Rounds of edits on a computed minibinder for a DUF177 domain-containing protein

The target is a DUF177 domain-containing protein from Lentisphaerota, and the sequence used here may be only one domain of it. The binder is a helical minibinder of 85 residues. No binding was measured for anything described here; every structure and every effect is a computed prediction.

Target sequence: MIRIFVNQVDFNGVKVSGKEKVADMEFVGLDSLVKLPETVDYDLTATQVNGGVLVSGRLEMDLECQCARCLKKYEYNVKCEEVCHFYETGANSEIDLTPELREDILITFPQNFICSSDCKGLCPVCGENKNVKSCRCGDFKEENSCWNELDKLALSSKKKVKKKK

Starting binder sequence: SFERAYRRLLRYLERNGSYIKPALLIAGMVRYGKRGNEFMFNFYKRRLRRVYKETDHPRVKRIVKRILEAENYEELKRAIEEVMQ

Here is the predicted structure of the unmutated complex.
């Protein structure tokens, strides 16, 4: 839990930095293609403002991802440079930042788990990783092959038909 | 009603997990729009605009585009009702 004690915050700002265990941030419902690291780094400033506390700064962590096209593992650096949260302060003596920081991290996750924009993916027939070697499934073409039936399924618009996933 | 449309929108976007980003950002716009905090409303809207560029799913992209046309909380409520009709 990442906490700020309200009585330690002033108008000049107080640094709040460290590492937090990812297990303590209660991430749920994550994509099976991502593996979380043990910790997230935070480098924040809490500032007394009219009516409450403004928390700003950045978060960073490294994910191990699995490419949705070719299934290869790759690393992705999550950097959230735009942490900005306002907390109204009343009788409470502390503020728990964890829910809002969890949201910031989730917002920063990659939308698509693709190892590179040039990823060729897997052959839809044999499953070979086309980034590593070419397969001969396209060579069976010849005109009256079953490949014409597969092309009708429109798996991708790449070309070689279009570099199928 | 708006509340019903809003709950349906969040469920739709969260269904597969891969649309959690727009769901969280729209929720931020609603939260701060309801409070009258224009600065934070526009902060979440700006982040949603970046997500729009990343989104490949046609329906999600149309939803986010319509949400981004809202200039204030009242327009946001109408946009949410429209996309969930």
């Amino acid at each position: 839990m990442i906490r700020i004690f309200v009585n330690q915050v002033d108008f000049n700002g107080v640094k709040v930095s460290g590492k937090e265990k990812v297990a303590d941030m209660e991430f749920v419902g994550l994509d099976s293609l991502v593996k979380l690291p043990e910790t997230v780094d935070y480098d924040l400033t809490a500032t007394q403002v009219n009516g409450g506390v403004l928390v700003s700064g950045r978060l960073e962590m490294d994910l191990e991802c699995q490419c949705a096209r070719c299934l290869k593992k790759y690393e992705y650096n999550v950097k959230c440079e735009e942490v900005c949260h306002f907390y109204e302060t009343g009788a409470n003596s502390e503020i728990d930042l964890t829910p809002e920081l969890r949201e910031d991290i989730l917002i920063t996750f990659p939308q698509n788990f693709i190892c590179s924009s040039d990823c060729k993916g897997l052959c839809p027939v044999c499953g070979e990783n086309k980034n590593v070697k070419s397969c001969r499934c396209g060579d069976f073409k010849e005109e009256n092959s079953c490949w014409n039936e597969l092309d009708k399924l429109a798996l991708s618009s790449k070309k070689k038909v279009k570099k199928k996933k | 009603s708006f509340e019903r449309a809003y709950r349906r929108l969040l469920r739709y976007l969260e269904r597969n997990g891969s649309y959690i980003k727009p769901a969280l950002l729209i929720a931020g716009m609603v939260r701060y729009g309801k409070r009258g905090n224009e600065f934070m409303f526009n902060f979440y809207k700006r982040r949603l605009r970046r997500v729009y560029k990343e989104t490949d799913h046609p329906r999600v992209k149309r939803i986010v585009k319509r949400i981004l046309e809202a200039e204030n909380y009242e327009e946001l409520k109408r946009a949410i009702e429209e996309v969930m009709q």

The site on the target combines a strand region, including Cys84, His85, Phe86 and Glu88, with a helix carrying Glu100, Glu103, Asp104, Leu106 and Ile107. Loop residues Glu82, Phe109, Pro110 and Gln111 complete it. The patch is therefore greasy in places and strongly acidic in others. The starting binder has no pose the model can trust, so its contacts cannot be read. It serves as the first reference.

Round 1 makes one edit, Gly17→Gln, in the binder loop before helix 2. What Gly17 touches is unknown, because the reference lacks a reliable pose. The edit leaves the predicted ranking about where it was, and the reference stays unchanged. Gln17 has no dependable placement either, so the contacts offer no explanation.

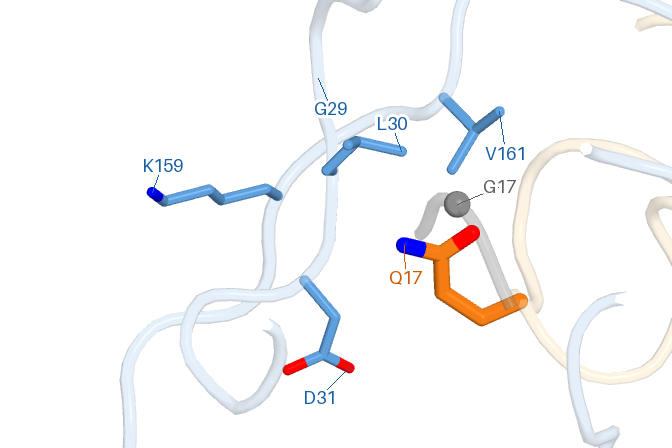
Close-up of Gly17→Gln in the binder, with the old residue gray, the new one orange, and the target's Gly29, Leu30, Asp31, Lys159 and Val161 blue. Only one of the repeated predictions is pictured each time, with dashes for its possible hydrogen bonds; some don't hold up in repeat predictions, and the text doesn't count them.

Round 2 combines Phe43→Asn, in binder helix 3, with Asp56→Ser, in the loop after that helix. Neither old residue has readable contacts. The pair ranks higher than the reference and is carried forward. Asn43 now grazes the target's Cys84, while Ser56 has no lasting contact. A small polar side chain may suit this edge of the site better than a large greasy ring, but the two edits are not separated.

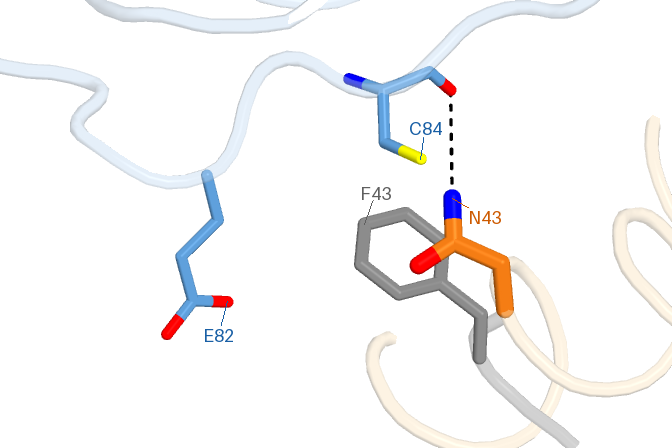
Close-up of the binder edit Phe43→Asn, with the target's Glu82 and Cys84.

Round 3 pairs Gly28→Gln, in binder helix 2, with Asn37→Glu, in the loop between helices 2 and 3. In the reference, Gly28 has no steady contact with the target and Asn37 only brushes Phe86. Together the edits are expected to hurt, and the reference stays. Neither new side chain is placed reliably. Gln28 is much bulkier than glycine, which may be a problem, but the contacts cannot show which edit matters.

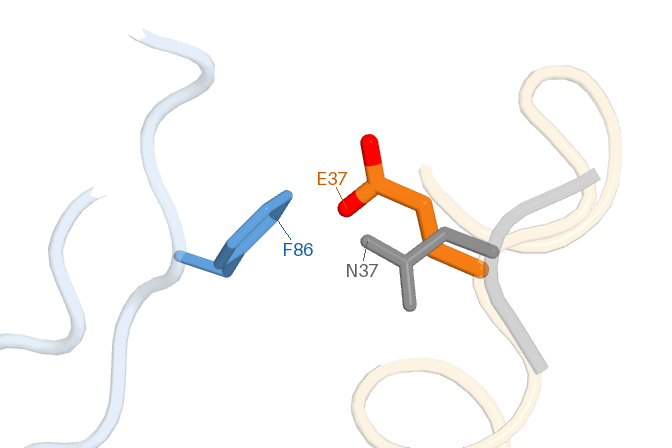
Close-up of the binder edit Asn37→Glu, with the target's Phe86.

Round 4 keeps Gly28 and joins Asn37→Glu to Tyr44→Asn in helix 3. Asn37 again has its light touch on Phe86; Tyr44 hydrogen-bonds to the target's Glu103 and rests against it. This double edit is predicted to destabilize the complex strongly, so it is dropped. The new pose is not dependable. Losing the large aromatic side chain beside Glu103 may contribute, though Glu37 cannot be ruled out.

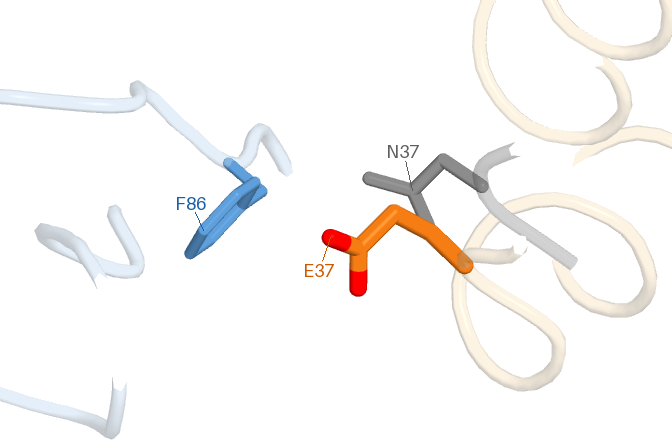
Close-up of the binder edit Asn37→Glu, here made alongside Tyr44→Asn, with the target's Phe86.

Round 5 joins Asn37→Glu to Glu54→Met, near the end of helix 3. Before the edits, Asn37 lightly meets Phe86 and Glu54 lightly meets the target's Gln111. The model ranks the result lower, and the reference is kept. Neither new residue can be placed with confidence. Methionine gives up the charged, polar group facing polar Gln111, one possible cause among the two edits.

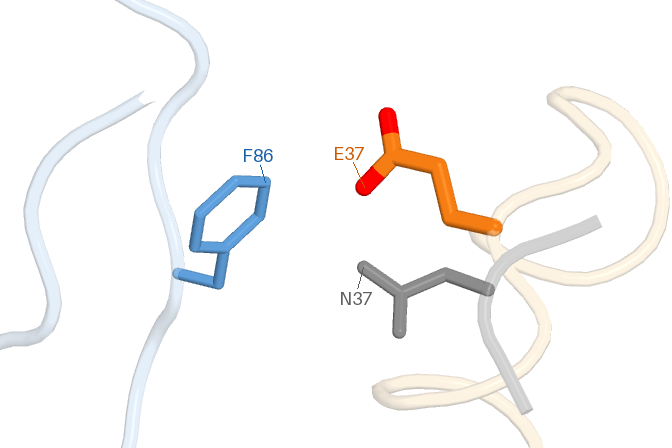
Close-up of the binder edit Asn37→Glu, here made alongside Glu54→Met, with the target's Phe86.

Round 6 makes three edits: Arg35→Leu at the end of helix 2, Asn37→Glu, and Ser56→Glu. Arg35 and Ser56 have no steady contact with the target, and Asn37 still just skims Phe86. The trio is more likely to bind, by the model, and becomes the reference. Glu37 now lies firmly against Phe86, although its charge sits near the like charge of Glu88. Leu35 and Glu56 gain no steady contact, and Tyr44 loses its hydrogen bond to Glu103. The fuller contact at Phe86 may help, but no single edit can claim the gain.

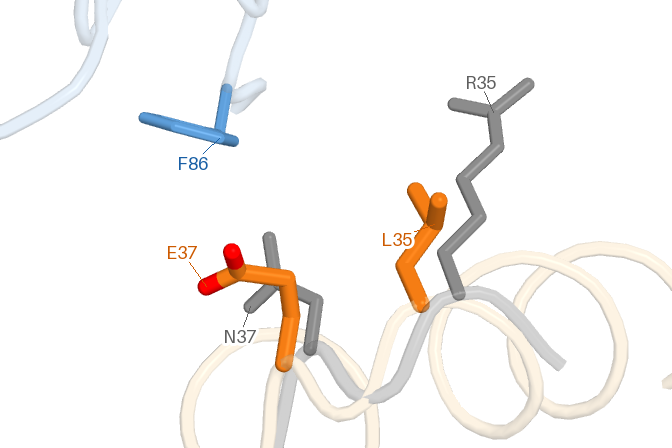
Close-up of the binder edits Asn37→Glu and Arg35→Leu, with the target's Phe86.

Round 7 changes Lys21→Ile in helix 2 and Glu37→Lys in the loop. Lys21 hydrogen-bonds to the backbone of the target's Ile107 and Phe109 and lies along Ile107; Glu37 covers Phe86, close to Glu88. The pair ranks far lower, and the reference holds. No trustworthy pose remains. Isoleucine's side chain cannot form the hydrogen bonds that lysine makes, a likely part of the loss, but the charge reversal at position 37 came with it.

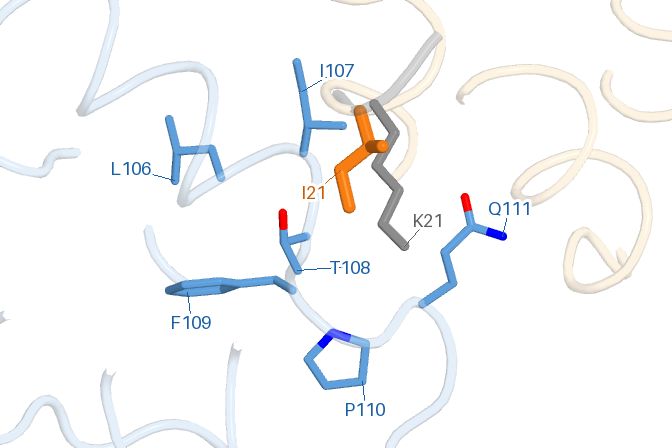
Close-up of the binder edit Lys21→Ile, with the target's Leu106, Ile107, Thr108, Phe109, Pro110 and Gln111.

Round 8 tests Gly28→Gln alone. Gly28 itself has no steady contact with the target. The single edit is expected to hurt badly and is not kept. Gln28 has no reliable placement, so the contacts leave the cause open; added bulk where glycine had no side chain is the simplest guess.

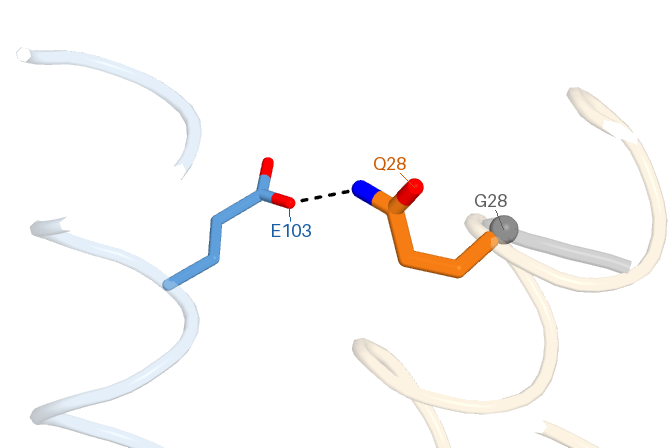
Close-up of the binder edit Gly28→Gln, with the target's Glu103.

Round 9 is also a single edit, Met40→Ile in helix 3. Met40 sits against the target's Cys84, His85 and Phe86. The change is predicted to stabilize the complex by a large margin, and it sets a new reference. Ile40 keeps all three neighbors. Elsewhere, Tyr32 gains a hydrogen bond to His85, and Arg47 settles against Ile107. A stiffer, branched greasy side chain may hold this surface in better order than flexible methionine.

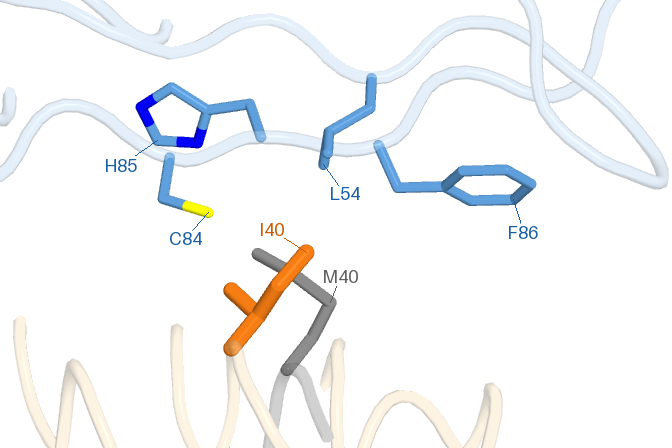
Close-up of the binder edit Met40→Ile, with the target's Leu54, Cys84, His85 and Phe86.

Round 10 combines Ser18→Lys, in the loop before helix 2, with Ile20→Leu, at the start of that helix. Ser18 has only a slight contact with Gln111, and Ile20 has no steady one. By the model, the double edit is less likely to bind, and the reference remains. Lys18 loses the slight contact, while Leu20 picks up a faint one with the target's Leu106. These small shifts do not really explain the drop.

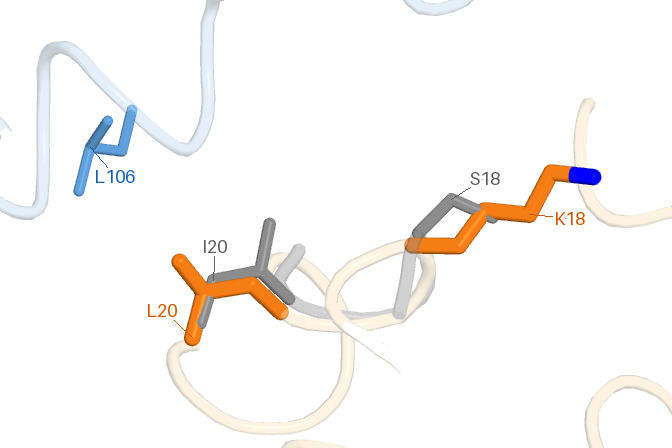
Close-up of the binder edits Ile20→Leu and Ser18→Lys, with the target's Leu106.

Round 11 pairs Glu37→Leu with His57→Asp, both in binder loops. Glu37 rests on Phe86; His57 has no steady contact. The outcome is a much lower rank, and both edits are discarded. Neither new residue has a dependable position. A greasy leucine might seem a natural partner for Phe86, so the contacts do not explain the result, and His57→Asp may share in it.

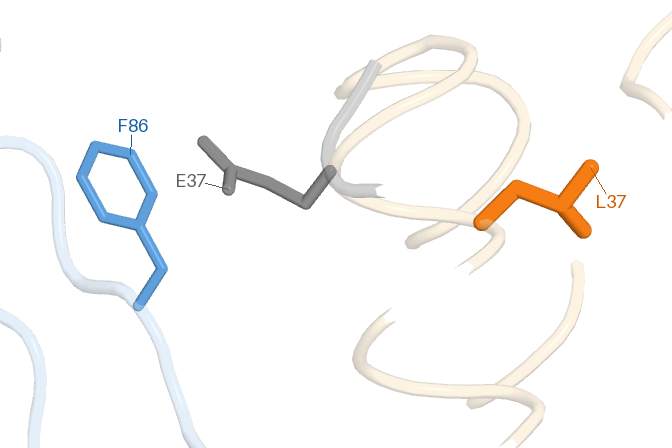
Close-up of the binder edit Glu37→Leu, with the variant laid onto the earlier design's pose and the target's Phe86 shown.

Round 12 returns to Gly28→Gln alone, now on the reference that carries Ile40. Gly28 still has no steady contact. Again the edit is predicted to destabilize the complex strongly, and glycine stays. This time the pose can be read: Gln28 hydrogen-bonds to Glu103, but Ile40 loses its contact with His85 and Arg47 its contact with Ile107. The added side chain may disturb the surrounding fit at a cost that one new hydrogen bond does not repay.

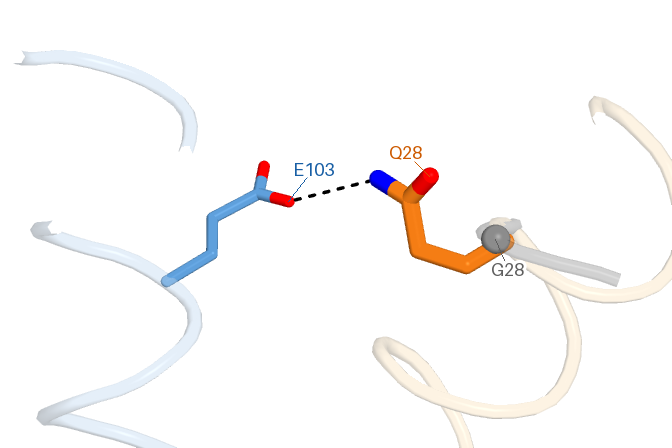
Close-up of the binder edit Gly28→Gln on the design carrying Ile40, with the target's Glu103.

Round 13 makes three edits: Leu24→Asn in helix 2, and Ile40→Met and Glu54→Asp in helix 3. Leu24 nestles against the target's Glu103, Leu106 and Ile107, Ile40 covers Cys84, His85 and Phe86, and Glu54 lies on Gln111. The set ranks far lower and is rejected. No new contact can be read with confidence. Putting polar asparagine among Leu106 and Ile107 is a plausible cost, but the three effects are mixed.

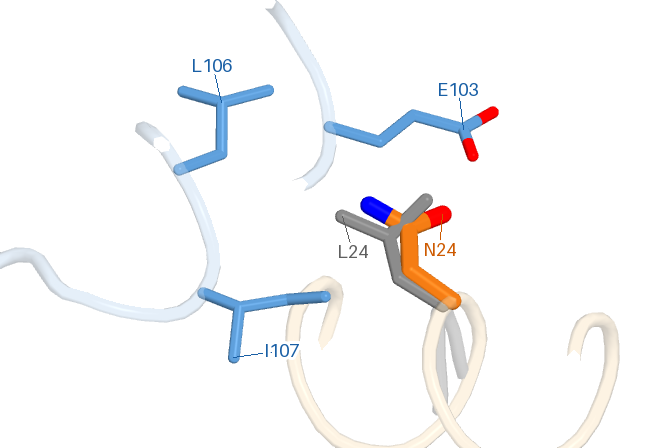
Close-up of the binder edit Leu24→Asn, with the variant laid onto the earlier design's pose and the target's Glu103, Leu106 and Ile107 shown.

Round 14 joins Leu35→Pro, at the end of helix 2, to Arg50→Gln in helix 3. Leu35 lightly meets Phe86 and Glu88, while Arg50 forms a salt bridge with the target's Glu82. The edits are expected to hurt severely, so the reference stands. Neither new residue keeps a steady contact; Tyr32 loses its hydrogen bond to His85, and Ile40 its contact there. Neutral glutamine cannot form a salt bridge with Glu82, which probably matters, though proline's share is unknown.

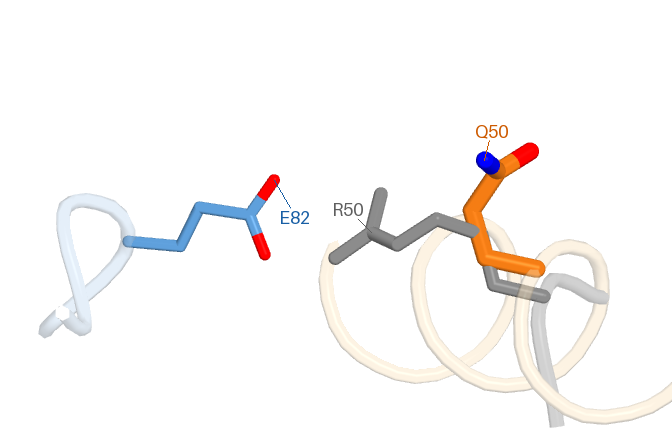
Close-up of the binder edit Arg50→Gln, with the target's Glu82.

Round 15 changes only Glu54→Gly in helix 3. Glu54 lies against Gln111. The edit ranks lower, a plain loss rather than a large one, and is not adopted. Gly54 makes no steady contact, as expected for a residue with no side chain to reach the target.

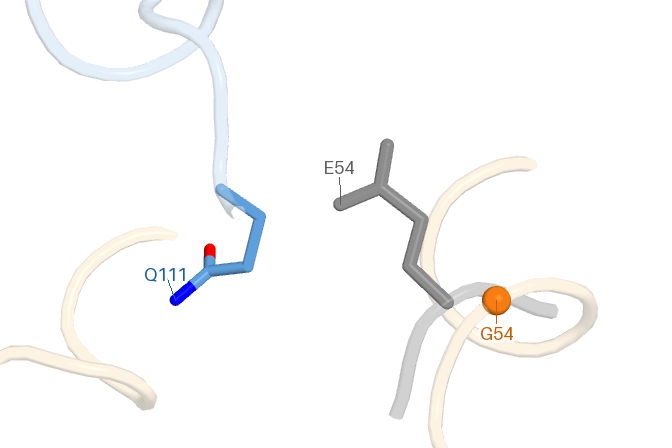
Close-up of the binder edit Glu54→Gly, with the target's Gln111.

Round 16 changes only Tyr32→Thr in helix 2. Tyr32 hydrogen-bonds to His85 and to the backbone of Phe86, and its ring rests on Phe86. By the model, the variant is far less likely to bind, and tyrosine remains. The new pose is unreliable. Threonine can still hydrogen-bond, but it is smaller and has no aromatic ring to cover Phe86, a likely reason for the loss.

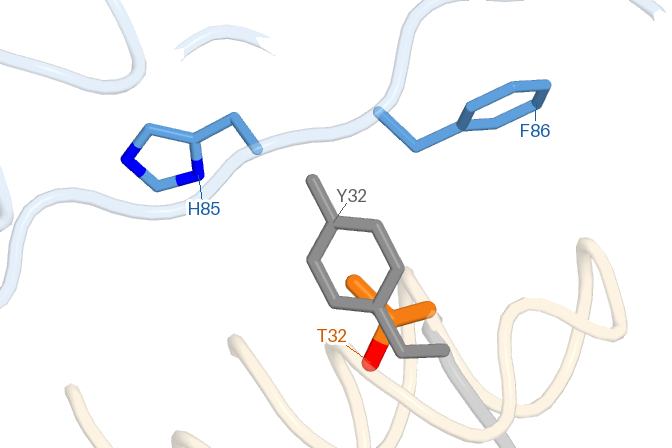
Close-up of the binder edit Tyr32→Thr, with the target's His85 and Phe86.

Round 17 pairs Leu24→Phe with Arg50→Ala. Leu24 fills its place beside Glu103, Leu106 and Ile107, and Arg50 holds its salt bridge with Glu82. This combination is predicted to destabilize the complex greatly, and the reference is unchanged. Neither replacement is placed reliably. Alanine has no charge to offer Glu82, and phenylalanine may be too large for leucine's place; the round cannot divide the blame.

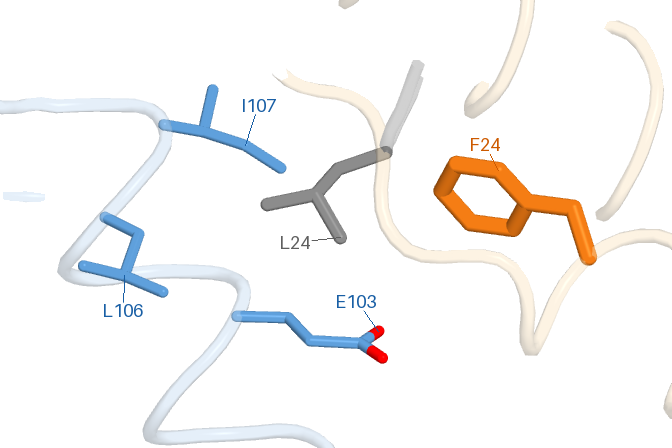
Close-up of the binder edit Leu24→Phe, with the variant laid onto the earlier design's pose and the target's Glu103, Leu106 and Ile107 shown.

Round 18 makes three edits: Lys21→Met and Leu24→Pro in helix 2, and Glu54→Ile in helix 3. Lys21 lies against Ile107 and Phe109 and hydrogen-bonds to the backbone of Phe109; Leu24 and Glu54 keep the contacts already described. The trio ranks far lower, and none of it is kept. No dependable pose survives. Proline tends to disrupt a helix, which may weigh heavily here, but the other two edits also remove polar or charged groups from the interface.

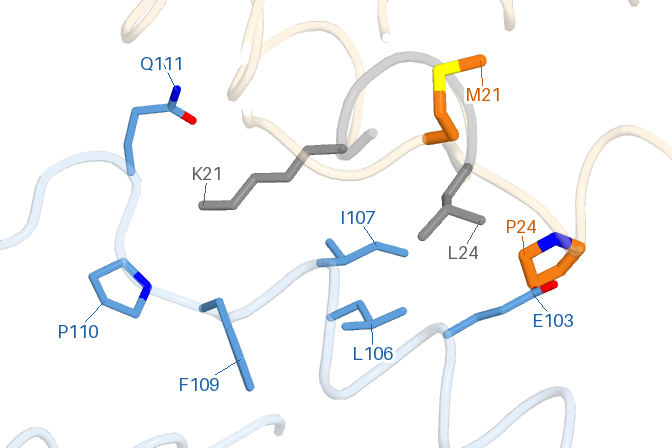
Close-up of the binder edits Lys21→Met and Leu24→Pro, with the variant laid onto the earlier design's pose and the target's Glu103, Ile107, Leu106, Phe109, Pro110 and Gln111 shown.

The best design overall is therefore the reference set in round 9. It carries Leu35, Glu37, Ile40, Asn43 and Glu56, ranks far higher than the starting binder, and has a confident predicted interface.

Final binder sequence: SFERAYRRLLRYLERNGSYIKPALLIAGMVRYGKLGEEFIFNNYKRRLRRVYKETEHPRVKRIVKRILEAENYEELKRAIEEVMQ

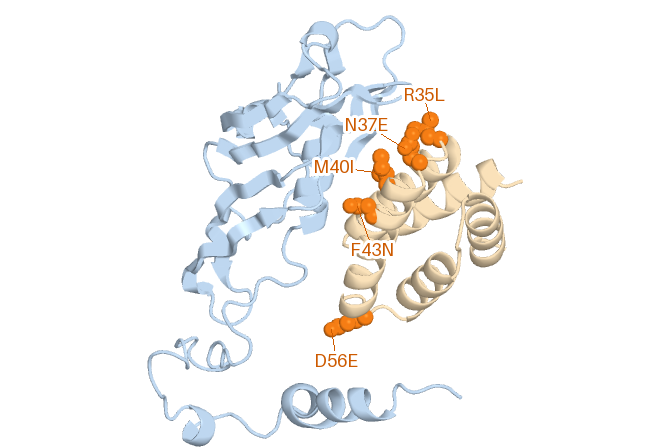
The whole final complex, with the target pale blue, the binder pale orange, and the side chains that differ from the start shown as orange spheres.

What the predictions favor on this target is a greasy core ringed by basic side chains. Binder positions 24 and 25 place leucines near Ile107, and position 24 also meets Leu106. Asparagine, phenylalanine and proline at 24 all appear in much poorer designs, though always with other edits. At position 40, isoleucine is clearly preferred to methionine against Cys84, His85 and Phe86. Phe39 adds contact with Cys84. Position 32 favors tyrosine, which joins an aromatic ring to hydrogen bonding; threonine alone is a large loss.

The acidic part of the target calls for positive charge. Arg31 pairs with Glu100 and Glu103, Arg46 and Arg50 with Glu82, and Arg47 with Glu82 and Asp104. Only Arg50 was varied, and both neutral replacements came with a second edit, so its own weight is uncertain. Lys21 suits the stretch from Ile107 to Phe109, where it combines greasy contact with a backbone hydrogen bond; its uncharged replacements fared badly, but never alone.

Asn43, which in the final model hydrogen-bonds to the backbone of Glu82, favors a small polar side chain there. Glutamate at 54 is worth keeping beside Gln111, since glycine alone is a loss. Glutamate at 37 sits well on Phe86 in the final design, but its value depends on context, as it also appears in poorer combinations. The clearest thing to avoid is glutamine at position 28: tested alone on two references, it is a large predicted loss each time, even when it gains a hydrogen bond. Glycine is the safer choice there.